A nanobody against a ParB N-terminal domain-containing protein from Coriobacteriia

The surface covered by the nanobody was a patchwork of helices, loops and a short strand on a ParB N-terminal domain-containing protein from Coriobacteriia. It included an acidic cluster, exposed arginines and several hydrophobic side chains. All structures and binding outcomes described here were computed predictions, and none was measured experimentally.

Target sequence: MLISDIIPYDRNARHNERAIPKVAESIREFGLRGTIGLESRENPVIVFGHTRVAACKSLGWTEIPDSKIEFCDDLTPDQIRLARARIPRA

Starting nanobody sequence: QVQLVETGGGLVQTGGSLRLSCKASGRTSIFYAMGWFRQAPGKERDFVAKIILDDDSTTYADSVKGRFTISRDNASNMVYLLMNNLKPEDTAVYYCAAGMADDDDLTEPEDYLYWGQGTQVTVSS

Structure prediction before any mutation:
Amino acid sequence: MLISDIIPYDRNARHNERAIPKVAESIREFGLRGTIGLESRENPVIVFGHTRVAACKSLGWTEIPDSKIEFCDDLTPDQIRLARARIPRA
Amino acid sequence: QVQLVETGGGLVQTGGSLRLSCKASGRTSIFYAMGWFRQAPGKERDFVAKIILDDDSTTYADSVKGRFTISRDNASNMVYLLMNNLKPEDTAVYYCAAGMADDDDLTEPEDYLYWGQGTQVTVSS
């Protein structure tokens, strides 16, 4: 899947900028081993893995292999919300 | 669909060792991190250790650093917590956790979506 087709979930503007370089170095050294989650093929909004997508893009990738993409059709709206939520650090 | 099952808890004397195991089953391909938390009676669930499944990098709470080791066996979907030099303060229910979040320290319970039932560890003085 083209990275340009993936839609970031941008609500509340909590940034992962500090994590991107660290995750990118991991991907460069070991590859992308787990999966990222999108709502659906028709609406490919990130549910989880936003930092990994941004890291892949920072490495110059244009695509995420289809084997590394999972669609979250089976998650409830509450499960999607929890997958996106985190407690802000003080 | 996703299930985490902890084993290996028990009673041990101060200075002793235990190894906890966590078996993950179901849709485990979505996990980015797995970890261990613990909860003593009347306390909040506290971070113990995590491992990032993409690169096996590990993080430990300061209170267990140098004594506990988290590891995994990808072939069997197992995560382990080797606990050495145990102290009475380590007495708690230990929980295995797994999640898909990748955008912070991943040291808070809210960073993890899936949880096991817990296994009791009791360290006698």

Residues were numbered sequentially along each chain, not by an antibody scheme. In the starting model, the binder's CDR1 lay against target Thr35, Phe48 and the acidic Glu70 and Asp74. CDR2 met target Ser26, Phe30 and Arg33, while CDR3 ran along target Phe48 to Arg52 and reached Leu82. At each step, a script introduced mutations into the parent sequence, meaning the best design so far, and the variant was compared with that parent.

In step 1, p.Ile30Arg yielded a binder predicted to grip the target more firmly. Ile30, in CDR1, had rested against target Phe48 and Glu70. Arginine kept those contacts and added salt bridges to target Glu70 and Asp74, while binder Arg27 gained one to Asp73 and binder Ser29 lost its hydrogen bond to Glu70. A long aliphatic stem with a positive tip probably suited this boundary between aromatic and acidic surface. The variant became the parent sequence.

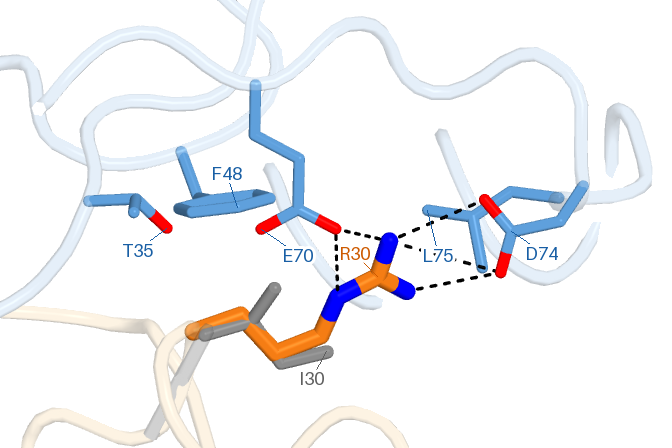
The site of p.Ile30Arg, with the old side chain in gray, the new one in orange, and target residues including Phe48, Glu70 and Asp74 in blue. In every panel, a dashed line is a polar contact in that particular model; the description keeps to bonds found in a majority of the models.

Step 2 produced the mutant p.Met100Phe, and predicted binding was greatly diminished. Met100, in CDR3, had lain against target Phe48 and hydrogen-bonded through its backbone to Arg52. The variant could not be placed reliably on the target, so its contacts were unknown. A rigid ring may have fitted poorly where flexible methionine could adapt, and Met100 was retained.

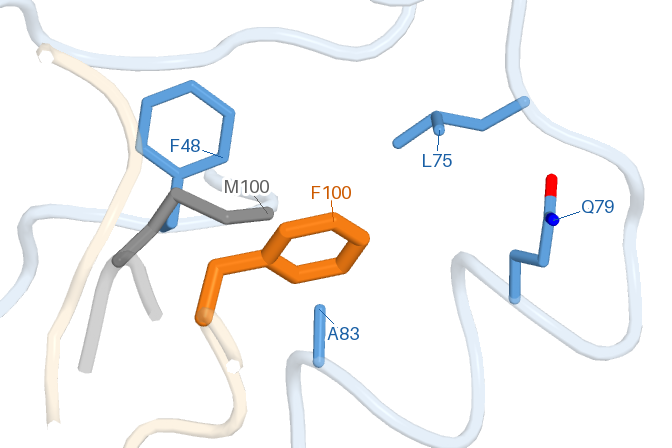
The site of p.Met100Phe, with target Phe48, Leu75, Gln79 and Ala83.

In step 3, the CDR1 and CDR3 mutations p.Tyr32Phe+p.Leu113Glu greatly weakened predicted binding. Binder Tyr32 had leaned on target Arg52, and binder Leu113 on target Gln79 and Leu82. No dependable complex emerged. Either the missing hydroxyl or a charge beside a hydrophobic helix residue could have been responsible, and both mutations were discarded.

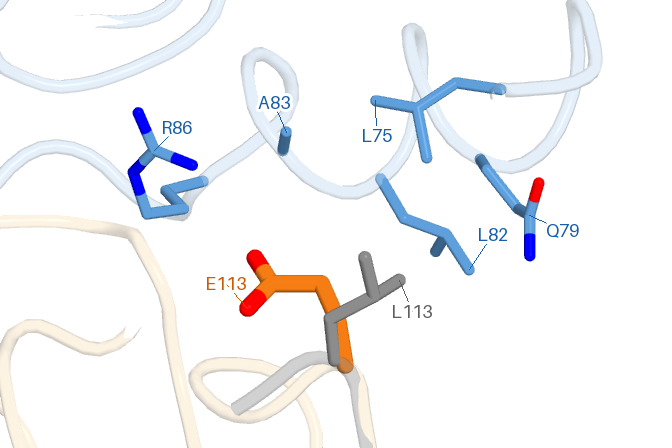
The site of p.Leu113Glu, with target Gln79, Leu82 and Arg86.

With p.Arg30Ser, in step 4, the binder was predicted to bind far less tightly. Serine still touched target Phe48 but lost the salt bridges to Glu70 and Asp74, and binder Arg27 lost its pairing with target Asp73. Serine was presumably too short to reach the acidic cluster and had no charge to offer it. Arg30 stayed.

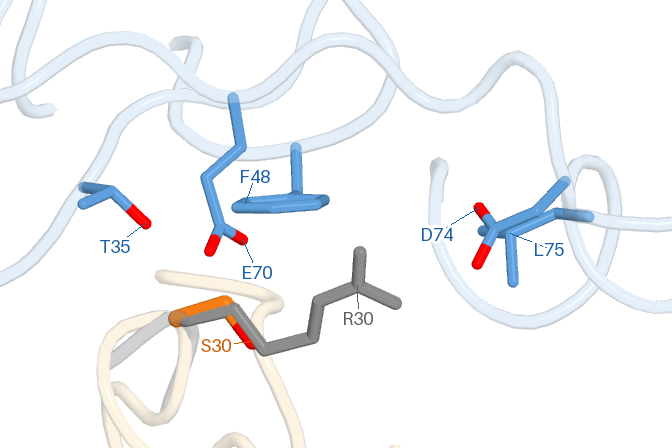
The site of p.Arg30Ser, with target Phe48, Glu70 and Asp74.

The outcome of p.Asp102Ser+p.Glu110Gln, in step 5, was a large predicted destabilization of the complex. Asp102, in CDR3, had hydrogen-bonded to the backbone of target Thr51 and Arg52 and to the Thr51 side chain, and had formed a salt bridge with Arg52. Binder Glu110 had made no persistent contact. The variant's position was uncertain, and the lost Asp102 carboxylate was the likelier cause, though it was not tested alone. The parent sequence was kept.

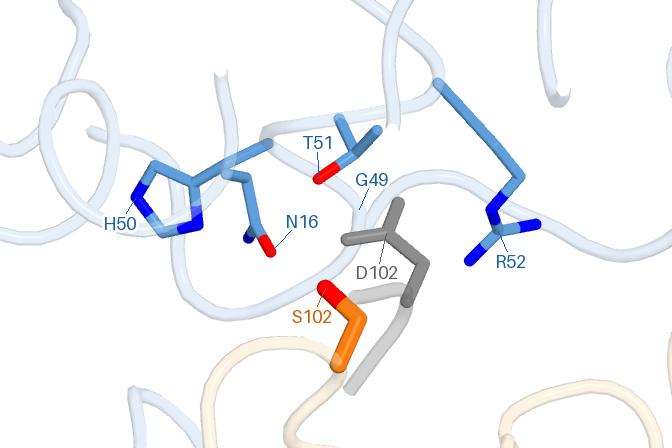
The site of p.Asp102Ser, with target Gly49, His50, Thr51 and Arg52.

In step 6, p.Arg30Leu+p.Asp54Glu gave a binder expected to hold the target far less firmly, and it was set aside. Leucine could not reproduce the salt bridges from binder Arg30 to target Glu70 and Asp74. Glutamate lengthened a CDR2 residue whose backbone had hydrogen-bonded to target Arg33. Without a trustworthy model of the complex, the two effects could not be separated.

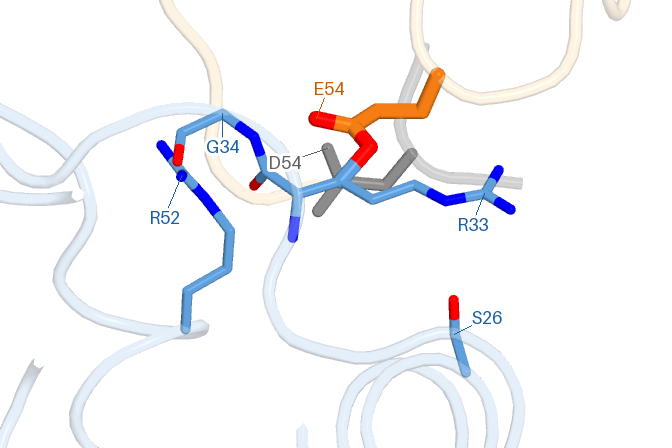
The site of p.Asp54Glu, with target Ser26, Arg33 and Gly34.

Step 7 produced the mutant p.Arg27Asn+p.Asp102Tyr, for which predicted binding fell sharply. The pair removed the charge with which binder Arg27 had engaged target Glu70, Asp73 and Asp74, and put a bulky ring in place of the carboxylate at target Thr51 and Arg52. No credible binding arrangement was found. Either change might have sufficed, and neither was kept.

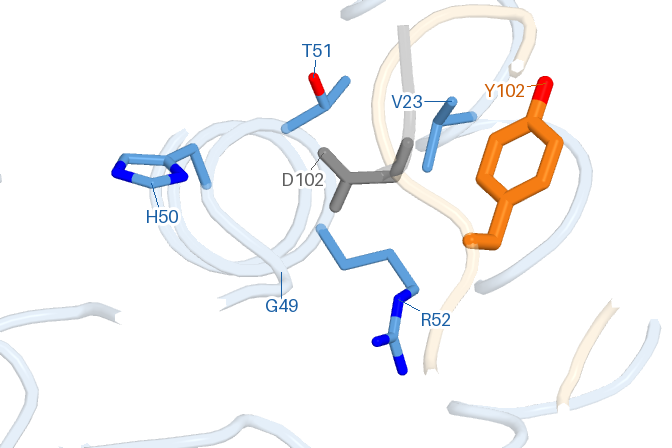
The site of p.Asp102Tyr, with target Gly49, His50, Thr51 and Arg52.

In step 8, the CDR2 mutation p.Asp54Met strengthened predicted binding. In the parent sequence, Asp54 had contributed only a backbone hydrogen bond to target Arg33. Methionine preserved that bond and also settled against target Ile27 and Arg33. Despite the nearby positive charge, the site seemed to prefer a nonpolar side chain able to reach the helix. Met54 was carried forward.

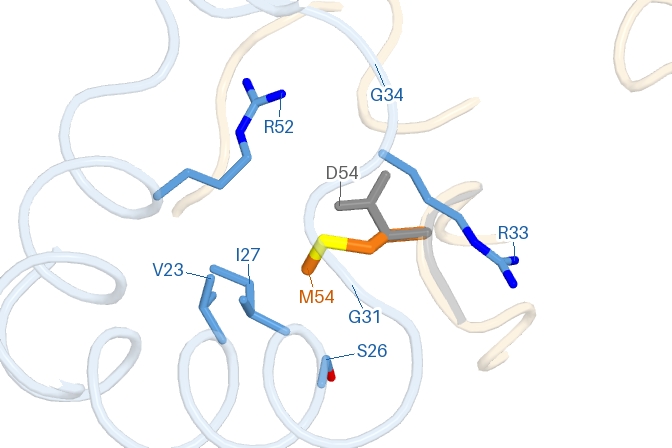
The site of p.Asp54Met, with target Val23, Ser26, Ile27 and Arg33.

With p.Met54Leu+p.Asp104Arg, in step 9, the modelled binder appeared to bind more tightly. Leucine kept the methionine's contacts and added one with target Ser26. In CDR3, Asp104 had lain against target Ala19, whereas arginine hydrogen-bonded to the backbone of target Ala83, Arg84 and Ala85. These residues lay at a helix end, where free carbonyls commonly welcome a positive hydrogen-bond donor. Either mutation could have supplied the gain, and both entered the parent sequence.

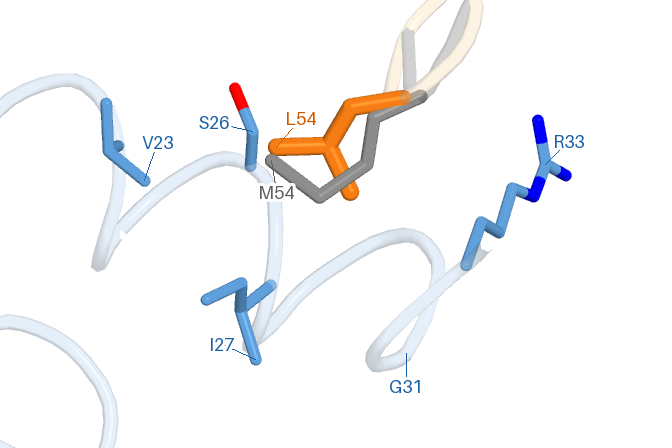
The site of p.Met54Leu, with target Ser26, Ile27 and Arg33.

The outcome of p.Arg30Tyr, in step 10, was a much less stable predicted complex. Tyrosine lay against target Phe48, Glu70, Asp74 and Leu75 and hydrogen-bonded to Asp74, but it could not form salt bridges. Farther away, binder Asp103 lost its salt bridge to target Arg86. Broader contact apparently did not compensate for the missing positive charge, and Arg30 was retained.

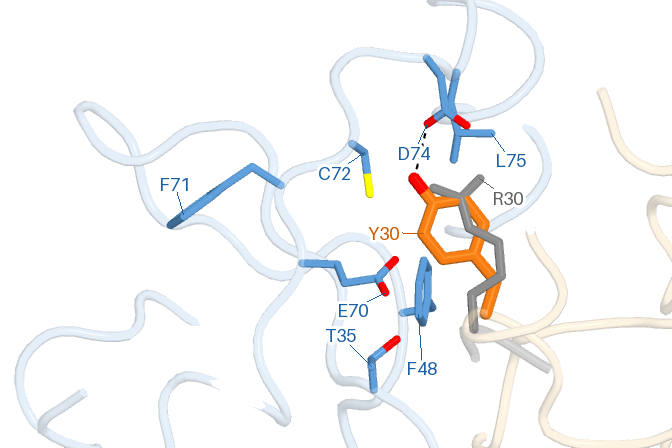
The site of p.Arg30Tyr, with target Phe48, Glu70, Asp74 and Leu75.

In step 11, p.Arg104Lys yielded a binder predicted to grip the target about as firmly as the parent sequence. Lysine hydrogen-bonded to the backbone of target Leu82 instead of Ala83, Arg84 and Ala85. This suggested that the precise hydrogen-bond pattern at the helix end mattered little. With no clear gain, Arg104 remained.

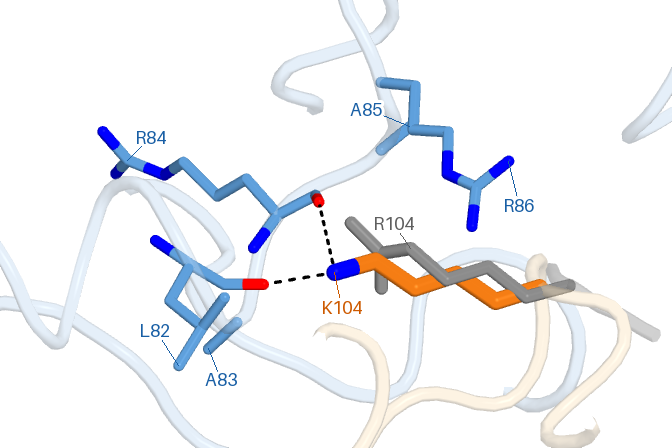
The site of p.Arg104Lys, with target Leu82, Ala83, Arg84 and Ala85.

Step 12 produced the mutant p.Leu54Thr, and predicted binding was diminished. Threonine kept the contacts with target Arg33 but no longer reached Ser26 or Ile27. Binder Asp55 also lost its hold on target Ser26, and binder Met100 its backbone hydrogen bond to target Arg52. The shorter, more polar side chain probably seated CDR2 less well against the helix, and Leu54 stayed.

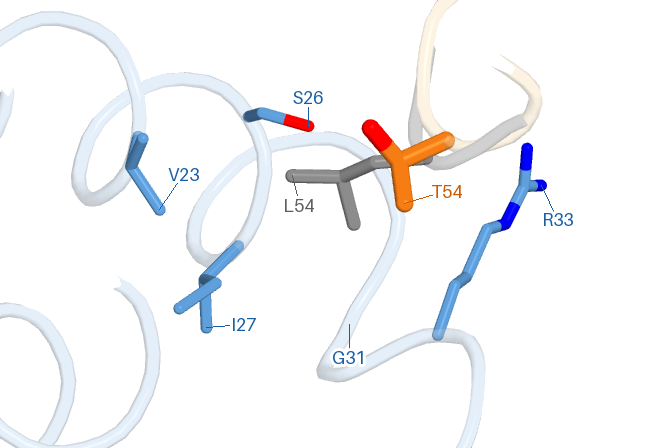
The site of p.Leu54Thr, with target Ser26, Ile27 and Arg33.

In step 13, the CDR1 and CDR3 mutations p.Ser29Met+p.Met100Tyr severely weakened predicted binding and were not adopted. Binder Ser29 had hydrogen-bonded through its backbone to target Thr35, and binder Met100 had lain against target Phe48. The modelled placement was too uncertain to interpret. The result echoed that of phenylalanine at position 100, although the added bulk at position 29 may also have contributed.

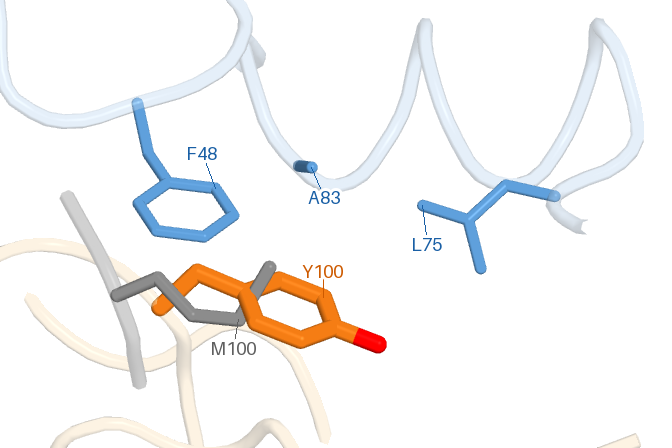
The site of p.Met100Tyr, with target Phe48, Leu75 and Ala83.

With p.Tyr32Arg+p.Arg104Ser, in step 14, the binder was expected to bind far less tightly. Neither new residue made a lasting contact, so the binder lost both the ring against target Arg52 and the hydrogen bonds to the helix end. Its CDR2 also loosened from target Ser26 and Ile27, despite new CDR3 contacts elsewhere. Repulsion between binder Arg32 and target Arg52 was plausible, as was the short reach of serine. Both mutations were dropped.

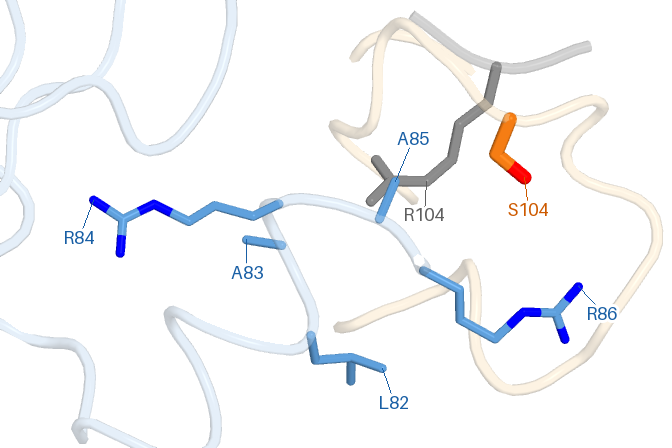
The site of p.Arg104Ser, with target Ala83, Arg84, Ala85 and Arg86.

The outcome of p.Asp55Glu+p.Arg104Thr, in step 15, was a large loss of predicted stability. In CDR2, glutamate still touched target Phe30 but lacked the hydrogen bond that Asp55 had made to Ser26, and binder Leu54 parted from target Ser26 and Ile27. Threonine rested against target Arg86 without bonding to the helix end. Both sites had changed, so the loss could not be apportioned, and the parent sequence stood.

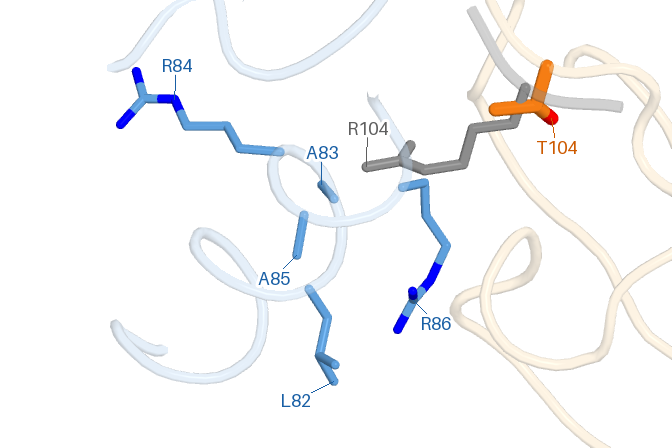
The site of p.Arg104Thr, with target Ala83, Arg84, Ala85 and Arg86.

In step 16, p.Leu54Ile gave a binder predicted to hold the target less firmly. Like threonine, isoleucine kept only the contacts with target Arg33, and binder Asp55 came away from target Ser26 and Phe30. Because isoleucine matches leucine in size and is similarly hydrophobic, shape was the likely explanation. Both threonine and isoleucine branch next to the backbone, unlike methionine and leucine. Leu54 was kept.

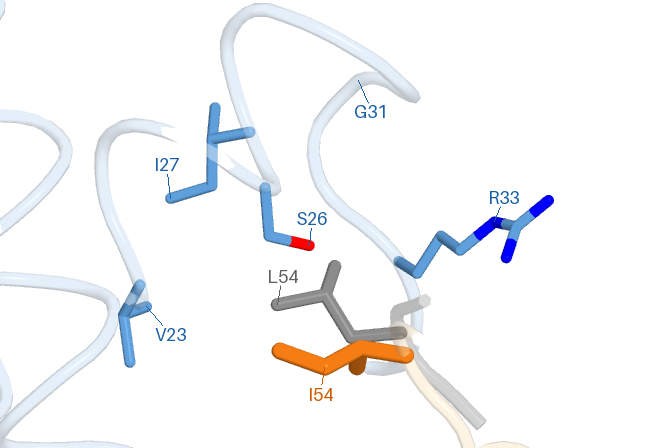
The site of p.Leu54Ile, with target Ser26, Ile27 and Arg33.

Step 17 produced the mutant p.Asp55Glu, and predicted binding was greatly reduced. Glutamate made no steady contact where aspartate had met target Ser26 and Phe30. Binder Leu54 lost target Ser26 and Ile27, and binder Tyr32 lost target Arg52. As the charge was unchanged, the extra methylene probably spoiled a close geometric fit. This mutation alone could have accounted for the result of step 15, and Asp55 remained.

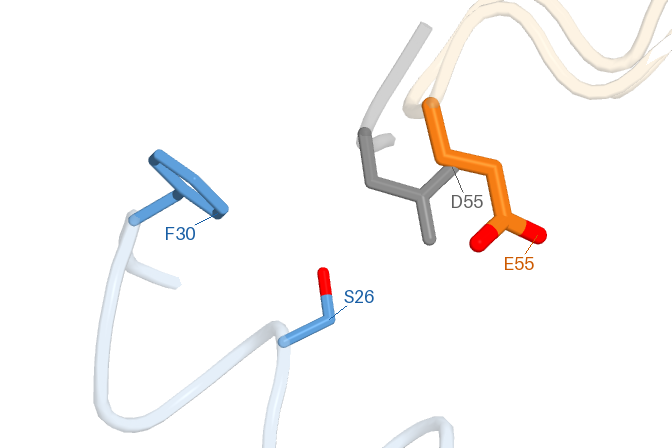
The site of p.Asp55Glu, with target Ser26 and Phe30.

In step 18, the CDR1 and CDR2 mutations p.Arg27Ala+p.Asp55Glu greatly weakened predicted binding. Alanine gave up the salt bridges to target Glu70, Asp73 and Asp74, and glutamate only grazed target Arg33. Binder Ser29 also lost its backbone hydrogen bonds to target Thr35. Since p.Asp55Glu was already very unfavorable alone, the separate cost of losing Arg27 remained unknown. Neither mutation was adopted.

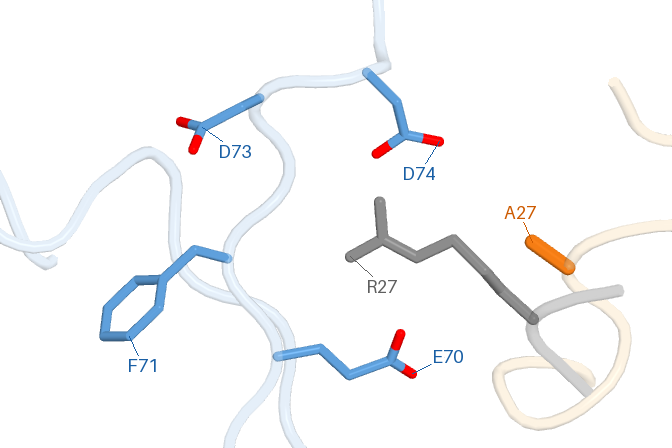
The site of p.Arg27Ala, with target Glu70, Asp73 and Asp74.

The best design overall was that of step 9, which differed from the start by p.Ile30Arg+p.Asp54Leu+p.Asp104Arg. It was predicted to bind far better than the starting nanobody, and its interface was modelled with confidence.

Final nanobody sequence: QVQLVETGGGLVQTGGSLRLSCKASGRTSRFYAMGWFRQAPGKERDFVAKIILLDDSTTYADSVKGRFTISRDNASNMVYLLMNNLKPEDTAVYYCAAGMADDRDLTEPEDYLYWGQGTQVTVSS

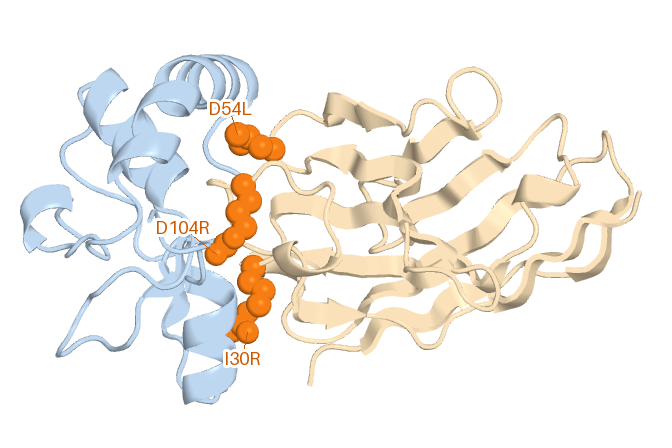
The whole final complex, with the target in pale blue, the binder in pale orange and the side chains that differ from the start as orange spheres.

Taken together, the predictions favored a binder that matched both the charge and the shape of this surface. The target's acidic Glu70, Asp73 and Asp74 were best met by arginines at binder positions 27 and 30, with direct evidence for position 30. The target helix bearing Ser26, Ile27 and Phe30 favored leucine or methionine at binder position 54, followed by the short carboxylate of Asp55. Flexible binder Met100 suited target Phe48, and either arginine or lysine at binder position 104 suited the helix end around target Ala83. Binder Ser29 against target Thr35, Tyr32 against Arg52, and Asp102 against Thr51 and Arg52 also appeared worth preserving, although each was changed only alongside another mutation. The predictions argued against losing the positive charge at binder position 30, branching next to the backbone at position 54, lengthening the acid at position 55 and placing an aromatic ring at position 100.